# Fitting a helical minibinder to a FliJ family protein

The starting design, a 78-residue minibinder, laid two helices along a flagellar FliJ family protein from an unclassified Nocardioides.

Target: MSVRVDLDPGLRAVERVRGVEESATLLELQHALSEQSAREARLAQLQAQLRAASSLESEILGAGTPGALLTLRMSLSQLNDSLVIAREEIAEATEVTSAARTRWEGAKTRLSAVEQLLARRAAERRLARERKLAKEADDLAGQTWLRARTAHDSTPHHNAQEGTR

Starting binder: SKFERLMKQFEKFQEEAEEEFEEFLESDDDGDDEEVKELFKEDMEELNKARLKVYKIMKEELKKEKKKEKKKKKKKKK

Backbone model:
């Protein structure tokens, strides 16, 4: 017999690997959430810039030069293009987050499954040990009873204490 | 970094799990062991996929940190 004292060593190795996988997928999800949040902040920044530029356009329409209006229109067009890209990036980051969450939930479920299997096998071993100890106690009690009975029966005249008579 | 530390931790745990499983294979060859051998193989494949994703994340974060440090140095010289 090897020097291994742990029970279910193969399943414990599986549990350990699934635990590392759960940690890795959680890190992936945390990173995806951070990237999504950064994209949302970028969109908010662009929206604020567009509001400021739109307010400036209203002021220039009344008193601005043709060159200033053209420059501002180009800036507004660039901001709108950037907004389309930013919205697309948020949609992509949201899909990445959803996939990472599904992977983490799967890894967590697989880890929980092996943890429960190990717990059930440990509980079954404890119950089997309790039944074995109970059987050994019953066998010992029966042997003690049988010895007392055999000693009484094998010397009936000595023990024929009818003398109880 | 946090990611670098986690990657080293994953590598260490993966090595320990492989050693533990090799000890298991040497000590027992019964029927449940065949089912467990397949589980371990499949789980190691999934762990490797997850580890590669974490490695890619670490490379991206290190690239961002280098870019951020270059911008900081440019600002400081101005």
């Amino acid at each position: 017999m090897s020097v291994r004292v742990d029970l279910d060593p193969g399943l414990r190795a599986v549990e350990r690997v699934r635990g590392v996988e759960e940690s890795a997928t959680l890190l992936e999800l945390q990173h995806a959430l951070s990237e999504q949040s950064a994209r949302e902040a970028r969109l908010a920044q662009l929206q604020a810039q567009l509001r400021a530029a739109s307010s400036l356009e209203s002021e220039i329409l009344g008193a601005g030069t043709p060159g200033a209006l053209l420059t501002l229109r180009m800036s507004l067009s660039q901001l709108n293009d950037s907004l389309v890209i930013a919205r697309e990036e948020i949609a992509e980051a949201t899909e990445v987050t959803s996939a990472a969450r599904t992977r983490w939930e799967g890894a967590k479920t697989r880890l929980s499954a092996v943890e429960q299997l190990l717990a059930r096998r440990a509980a079954e071993r404890r119950l089997a040990r309790e039944r074995k100890l109970a059987k050994e106690a019953d066998d010992l009690a029966g042997q003690t009873w049988l010895r007392a009975r055999t000693a009484h029966d094998s010397t009936p005249h000595h023990n024929a204490q009818e003398g109880t008579r | 970094s946090k990611f670098e530390r986690l990657m080293k931790q994953f590598e260490k745990f993966q090595e320990e799990a492989e050693e533990e499983f090799e000890e298991f294979l040497e000590s027992d060859d019964d029927g449940d062991d065949e089912e467990v051998k397949e589980l371990f193989k499949e789980d190691m494949e999934e762990l490797n996929k997850a580890r590669l994703k974490v490695y890619k994340i670490m490379k991206e974060e290190l690239k961002k940190e280098k870019k951020k440090e270059k911008k900081k140095k440019k600002k400081k010289k101005k």

Helix 1 presented a row of phenylalanines, while helix 2 mixed hydrophobic contacts with salt bridges. All structures and binding changes here came from a model judging predicted interfaces, and nothing was measured. Each variant was compared with the parent, the best design at that point. Residues are the binder's unless labelled as the target's.

## Helix 2 and its charged neighbours

The first variant combined M44G and K53R. Met44 had rested on target Val17, and Lys53 on target Glu28 and Arg103. The predicted consequence for complex formation was a loss. The model found no reliable placement, perhaps because glycine removes packing and destabilizes helices.

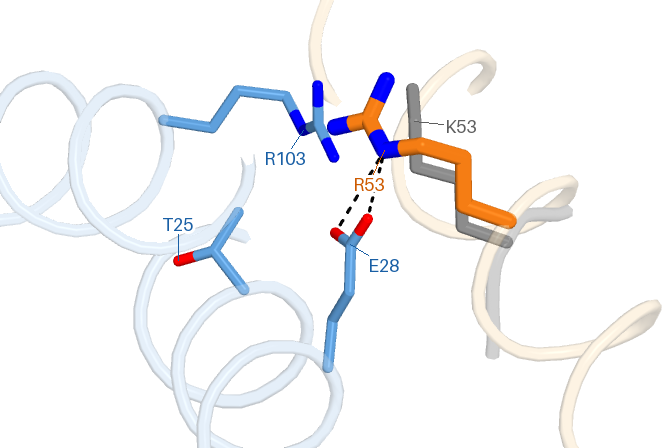
K53R beside target Thr25, Glu28 and Arg103, with the old side chain gray, the new one orange and target residues blue. In every panel, a dashed line is a polar contact in that particular model; the description keeps to bonds found in a majority of the models.

L6I and I57V changed a leucine touching target Leu27 and an isoleucine touching target Glu28 and His31. By the model's reckoning, this variant bound more weakly than the parent. Ile6 kept its contact, but Val57 reached only target His31, suggesting it was too short.

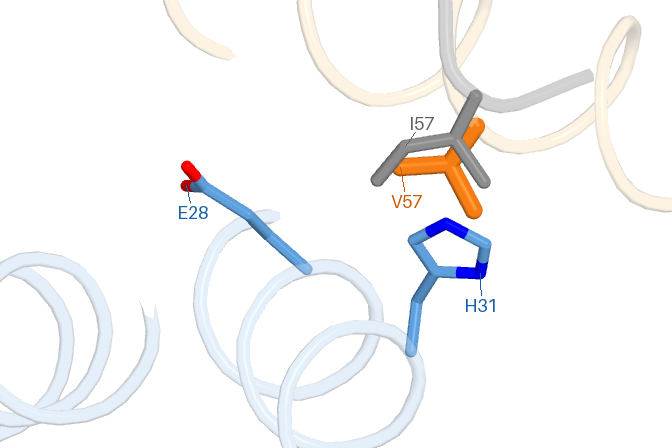
I57V with target Glu28 and His31.

Next came E42S and E46D. Glu42 had no steady contact, while Glu46 lay against target Arg110, near the like charge of target Glu21. Predicted affinity went up, and this variant became the parent. Ser42 made no steady contact either, but Asp46 formed a salt bridge with target Arg110. The shorter acid probably placed its charge better, though target Glu21 remained close.

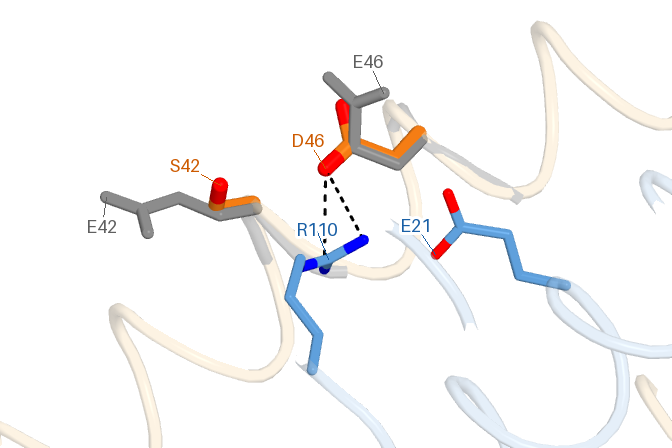
E46D and E42S with target Glu21 and Arg110.

D43W and D46N replaced Asp43, which bridged to target Arg18 and Arg110, and Asp46, also paired with that Arg110. The computed result was a large loss in binding. No dependable pose emerged. Removing both charges while forcing in a bulky ring may have been too much.

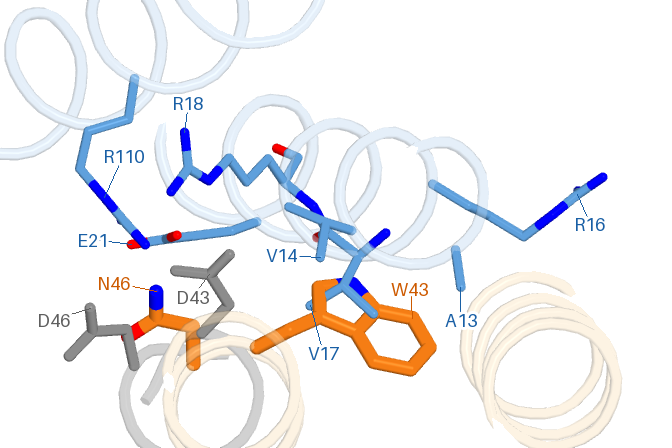
D43W and D46N laid onto the parent's pose, near target Val14, Val17, Arg18, Glu21 and Arg110.

## The aromatic face and the helix opposite

F10Y altered a ring spanning target Val20, Ser23, Ala24 and Leu27, and D32S a loop residue without steady contacts. The model rated this variant a weaker binder. Tyr10 kept only target Val20 and Ala24, and Ser32 found no partner. The added hydroxyl may have fitted this largely nonpolar surface poorly.

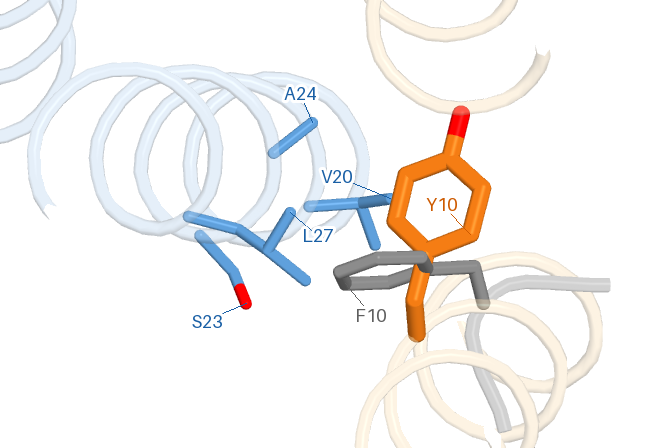
F10Y with target Val20, Ser23, Ala24 and Leu27.

F13Y and K53H changed Phe13, on target Val20, and Lys53, on target Glu28 and Arg103. Expected affinity went down. Tyr13 held its contact, while His53 touched only target Glu28. Escaping the nearby arginine's like charge apparently did not compensate, perhaps because lysine's reach mattered.

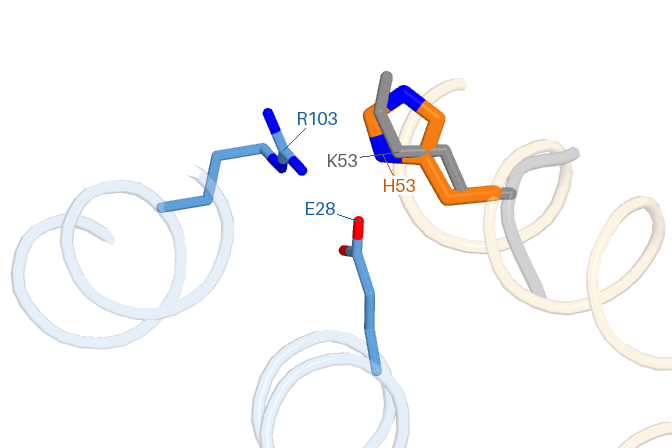
K53H with target Glu28 and Arg103.

F13L came with F40I, at a ring covering target Ala13, Val14 and Val17; Phe13 still lay on target Val20. The model predicted a heavy loss. Leu13 only grazed the target, Ile40 retained just target Val14, and helix 1 shed other contacts. The smaller side chains probably left the interface underfilled.

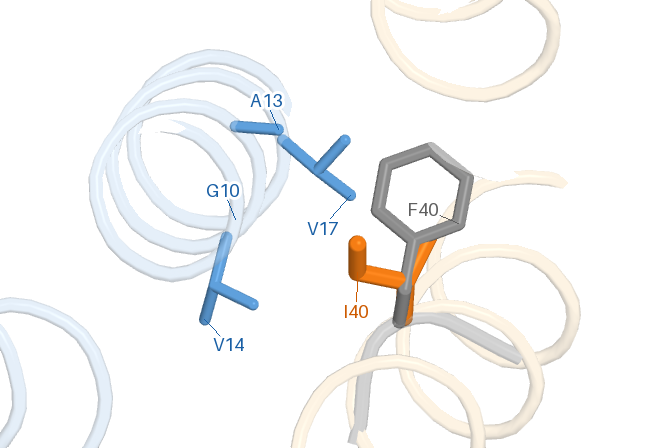
F40I with target Gly10, Ala13, Val14 and Val17.

L39E and D46P replaced Leu39, which brushed target Val14 and Arg18, and Asp46, the partner of target Arg110. By the model's estimate, this variant bound far more weakly. It had no trustworthy pose. Proline would disrupt helix 2 and remove the salt bridge, and glutamate may have suited the neighbouring valine badly.

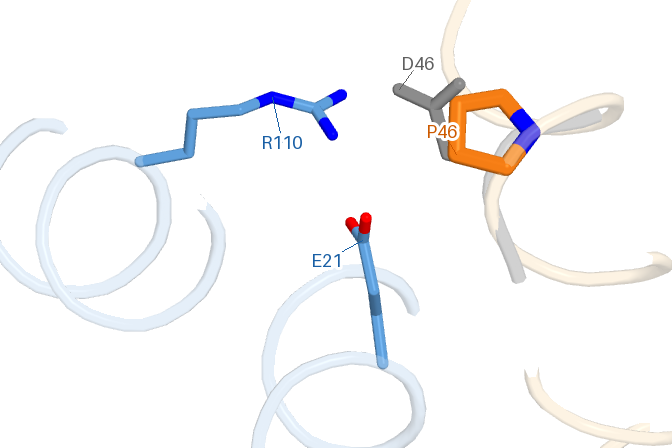
D46P with target Glu21 and Arg110.

Q14M and F24L changed a glutamine skimming target Val20 and a ring lying on target Pro9 and Gly10. Modelled affinity fell. Met14 had no steady contact, Leu24 kept only target Gly10, and Phe10 lost some packing. A broad ring seemed better able to cover this shallow patch.

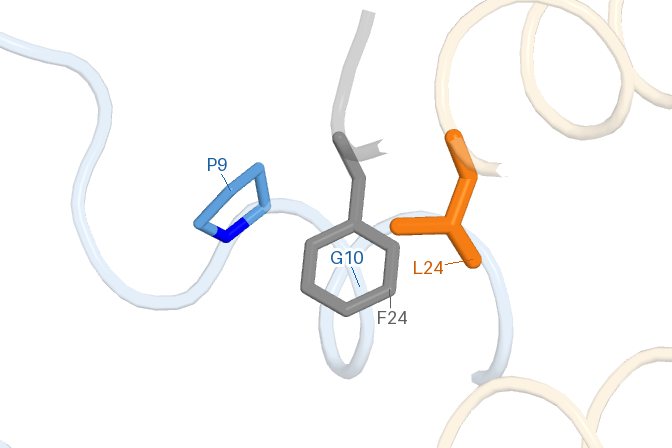
F24L with target Pro9 and Gly10.

E16L and D46V replaced acids paired with target Arg16 and Arg110, respectively. The predicted effect on the complex was a large loss. Leu16 still leaned on its arginine and Val46 touched target Glu21, but both salt bridges were gone. A new one between Asp32 and target Arg121 apparently could not make up for them.

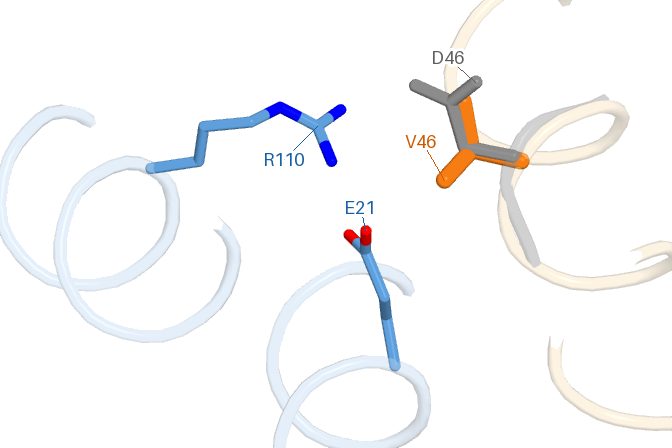
D46V with target Glu21 and Arg110.

F13W enlarged the ring on target Val20, while A50I enlarged an alanine just within reach of target Glu21, Ala24 and Thr25. The model judged this a much weaker binder. Trp13 kept its contact and Ile50 pressed on target Glu21 and Ala24, but Leu6 and Phe10 left target Leu27. The extra bulk may have wedged the helices apart.

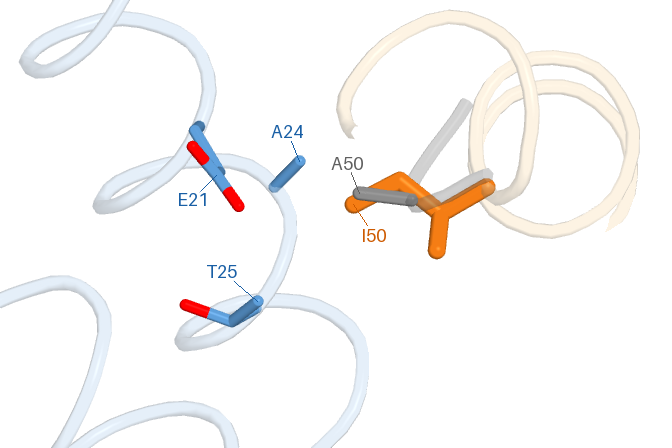
A50I with target Glu21, Ala24 and Thr25.

## Around the target's valines

L39M and D43A changed the leucine brushing target Val14 and Arg18 and the aspartate bridging to target Arg18 and Arg110. Predicted affinity rose, making this the new parent. Met39 packed against target Leu11 and Val14, Ala43 settled on target Val17 and Arg18, and Ser42 hydrogen-bonded to that arginine. Closer packing plausibly outweighed the lost salt bridges, with Asp46 still supplying a charge.

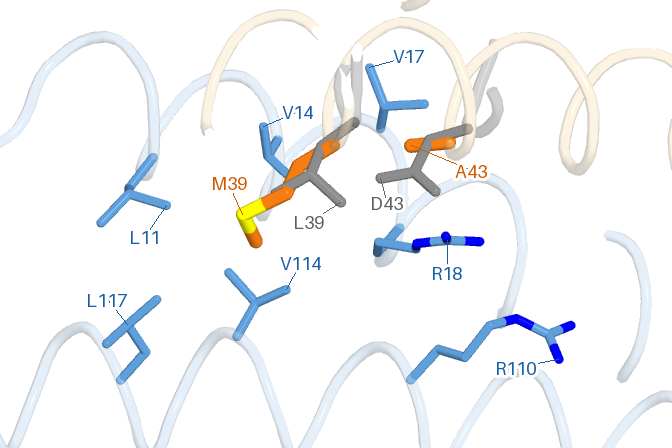
D43A and L39M with target Leu11, Val14, Val17, Arg18 and Arg110.

L6I returned, now with A17I. Leu6 had touched target Leu27, and Ala17 had hardly reached target Val17. The computed effect on binding was about nil, so the parent stayed. Ile17 gained target Ala13, Arg16 and Val17, but Ile6 lost its contact and Glu16 its salt bridge. These changes may have cancelled.

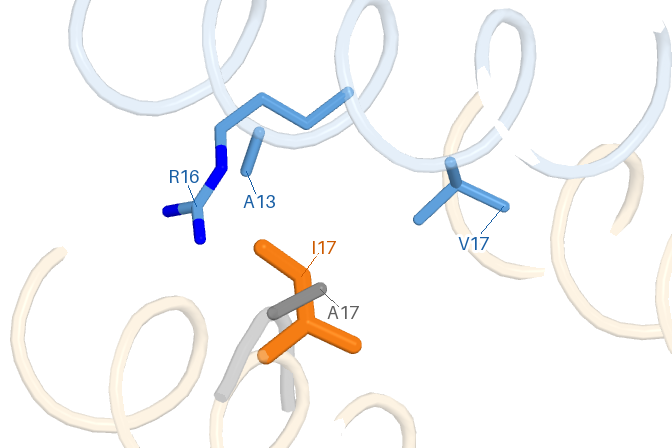
A17I with target Ala13, Arg16 and Val17.

F13Q replaced the ring on target Val20, and E18K reversed a charge with no steady target contact. By the model's reckoning, this variant bound more strongly, and it became the parent. Gln13 still touched target Val20, and Lys18 remained free. Phe3 gained target His31 and Phe10 regained target Leu27, while other contacts lapsed. Helix 1 may have reseated, but the contacts did not show which edit helped.

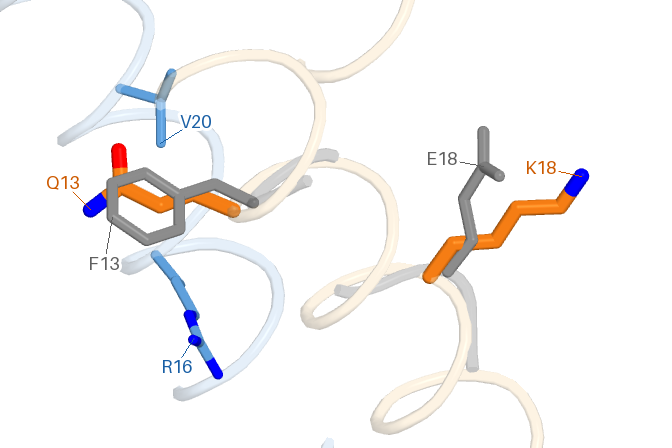
F13Q and E18K with target Arg16 and Val20.

## The flanks of the hydrophobic strip

F21E and V54K put charges where Phe21 had covered target Gly10 and Ala13 and Val54 had met target Ala24. Expected affinity dropped sharply. Neither new residue held a steady contact, and Phe3 and Leu6 came away from target Leu27. These small nonpolar target residues probably offered charges nothing in return for shedding water.

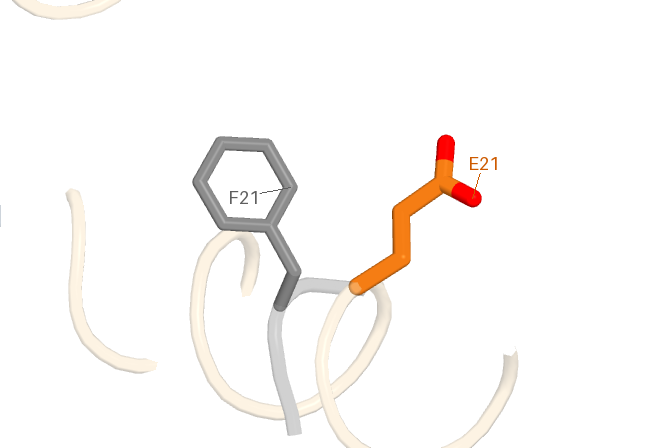
F21E, with the old binder laid onto the new pose and no target residue close enough to draw.

E20I removed an acid paired with target Arg16, and M39Y replaced the methionine on target Leu11 and Val14. The model predicted no real difference, and the parent was kept. Ile20 packed on target Ala13, Arg16 and Val17, while Tyr39 kept methionine's partners. New packing may have offset the missing salt bridge and the contacts lost by Phe3 and Leu6.

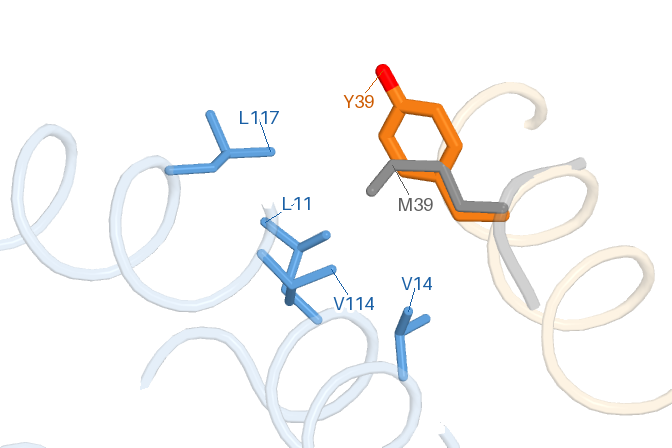
M39Y with target Leu11, Val14, Val114 and Leu117.

F3Y and V36I changed Phe3, on target Leu27 and His31, and Val36, on target Gly10 and Leu11. The model rated this variant about as good a binder as the parent, which was retained. Tyr3 kept only target Leu27, and Ile36 matched valine's contacts, suggesting some tolerance at both edges.

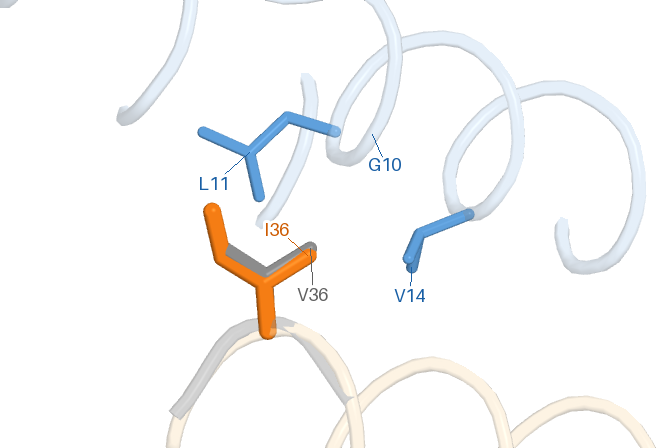
V36I with target Gly10, Leu11 and Val14.

## What the target wants

The best design carried F13Q, E18K, L39M, E42S, D43A and E46D. It was predicted to bind far better than the start, with a confidently modelled interface.

Final binder: SKFERLMKQFEKQQEEAKEEFEEFLESDDDGDDEEVKEMFKSAMEDLNKARLKVYKIMKEELKKEKKKEKKKKKKKKK

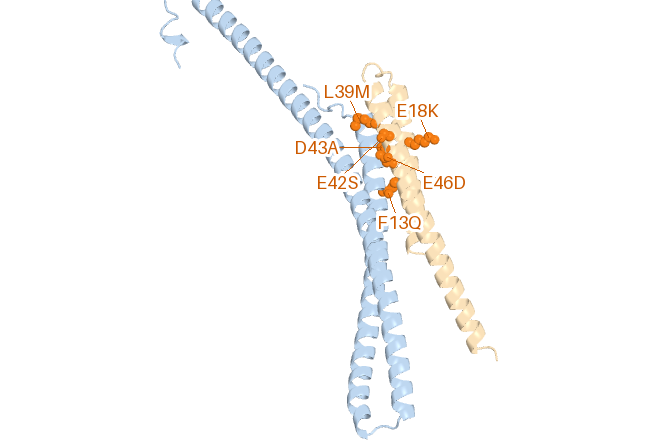
The final complex, with the target pale blue, the binder pale orange and side chains differing from the start as orange spheres.

Because edits came in pairs, single-position preferences remained inferences. The predictions favored hydrophobic cover along the target's Pro9 to Leu27 strip: phenylalanines at binder positions 10, 21, 24 and 40, supported by Met39, Met44, Leu47 and Val54, with Ile57 just beyond. Positions 43 and 50 fared best small. Position 13 did not need a ring, since glutamine served.

Around that strip, the predictions favored Asp46 facing target Arg18 and Arg110, Ser42 hydrogen-bonding to that Arg18, Glu16 facing target Arg16, and Lys53 reaching target Glu28. Not every salt bridge was needed, as those of Asp43 and Glu20 could be traded for packing. The model disfavored variants that removed the acid at 46, shrank the rings at 24 or 40, crowded 43 or 50, charged the hydrophobic face, or put glycine or proline into helix 2.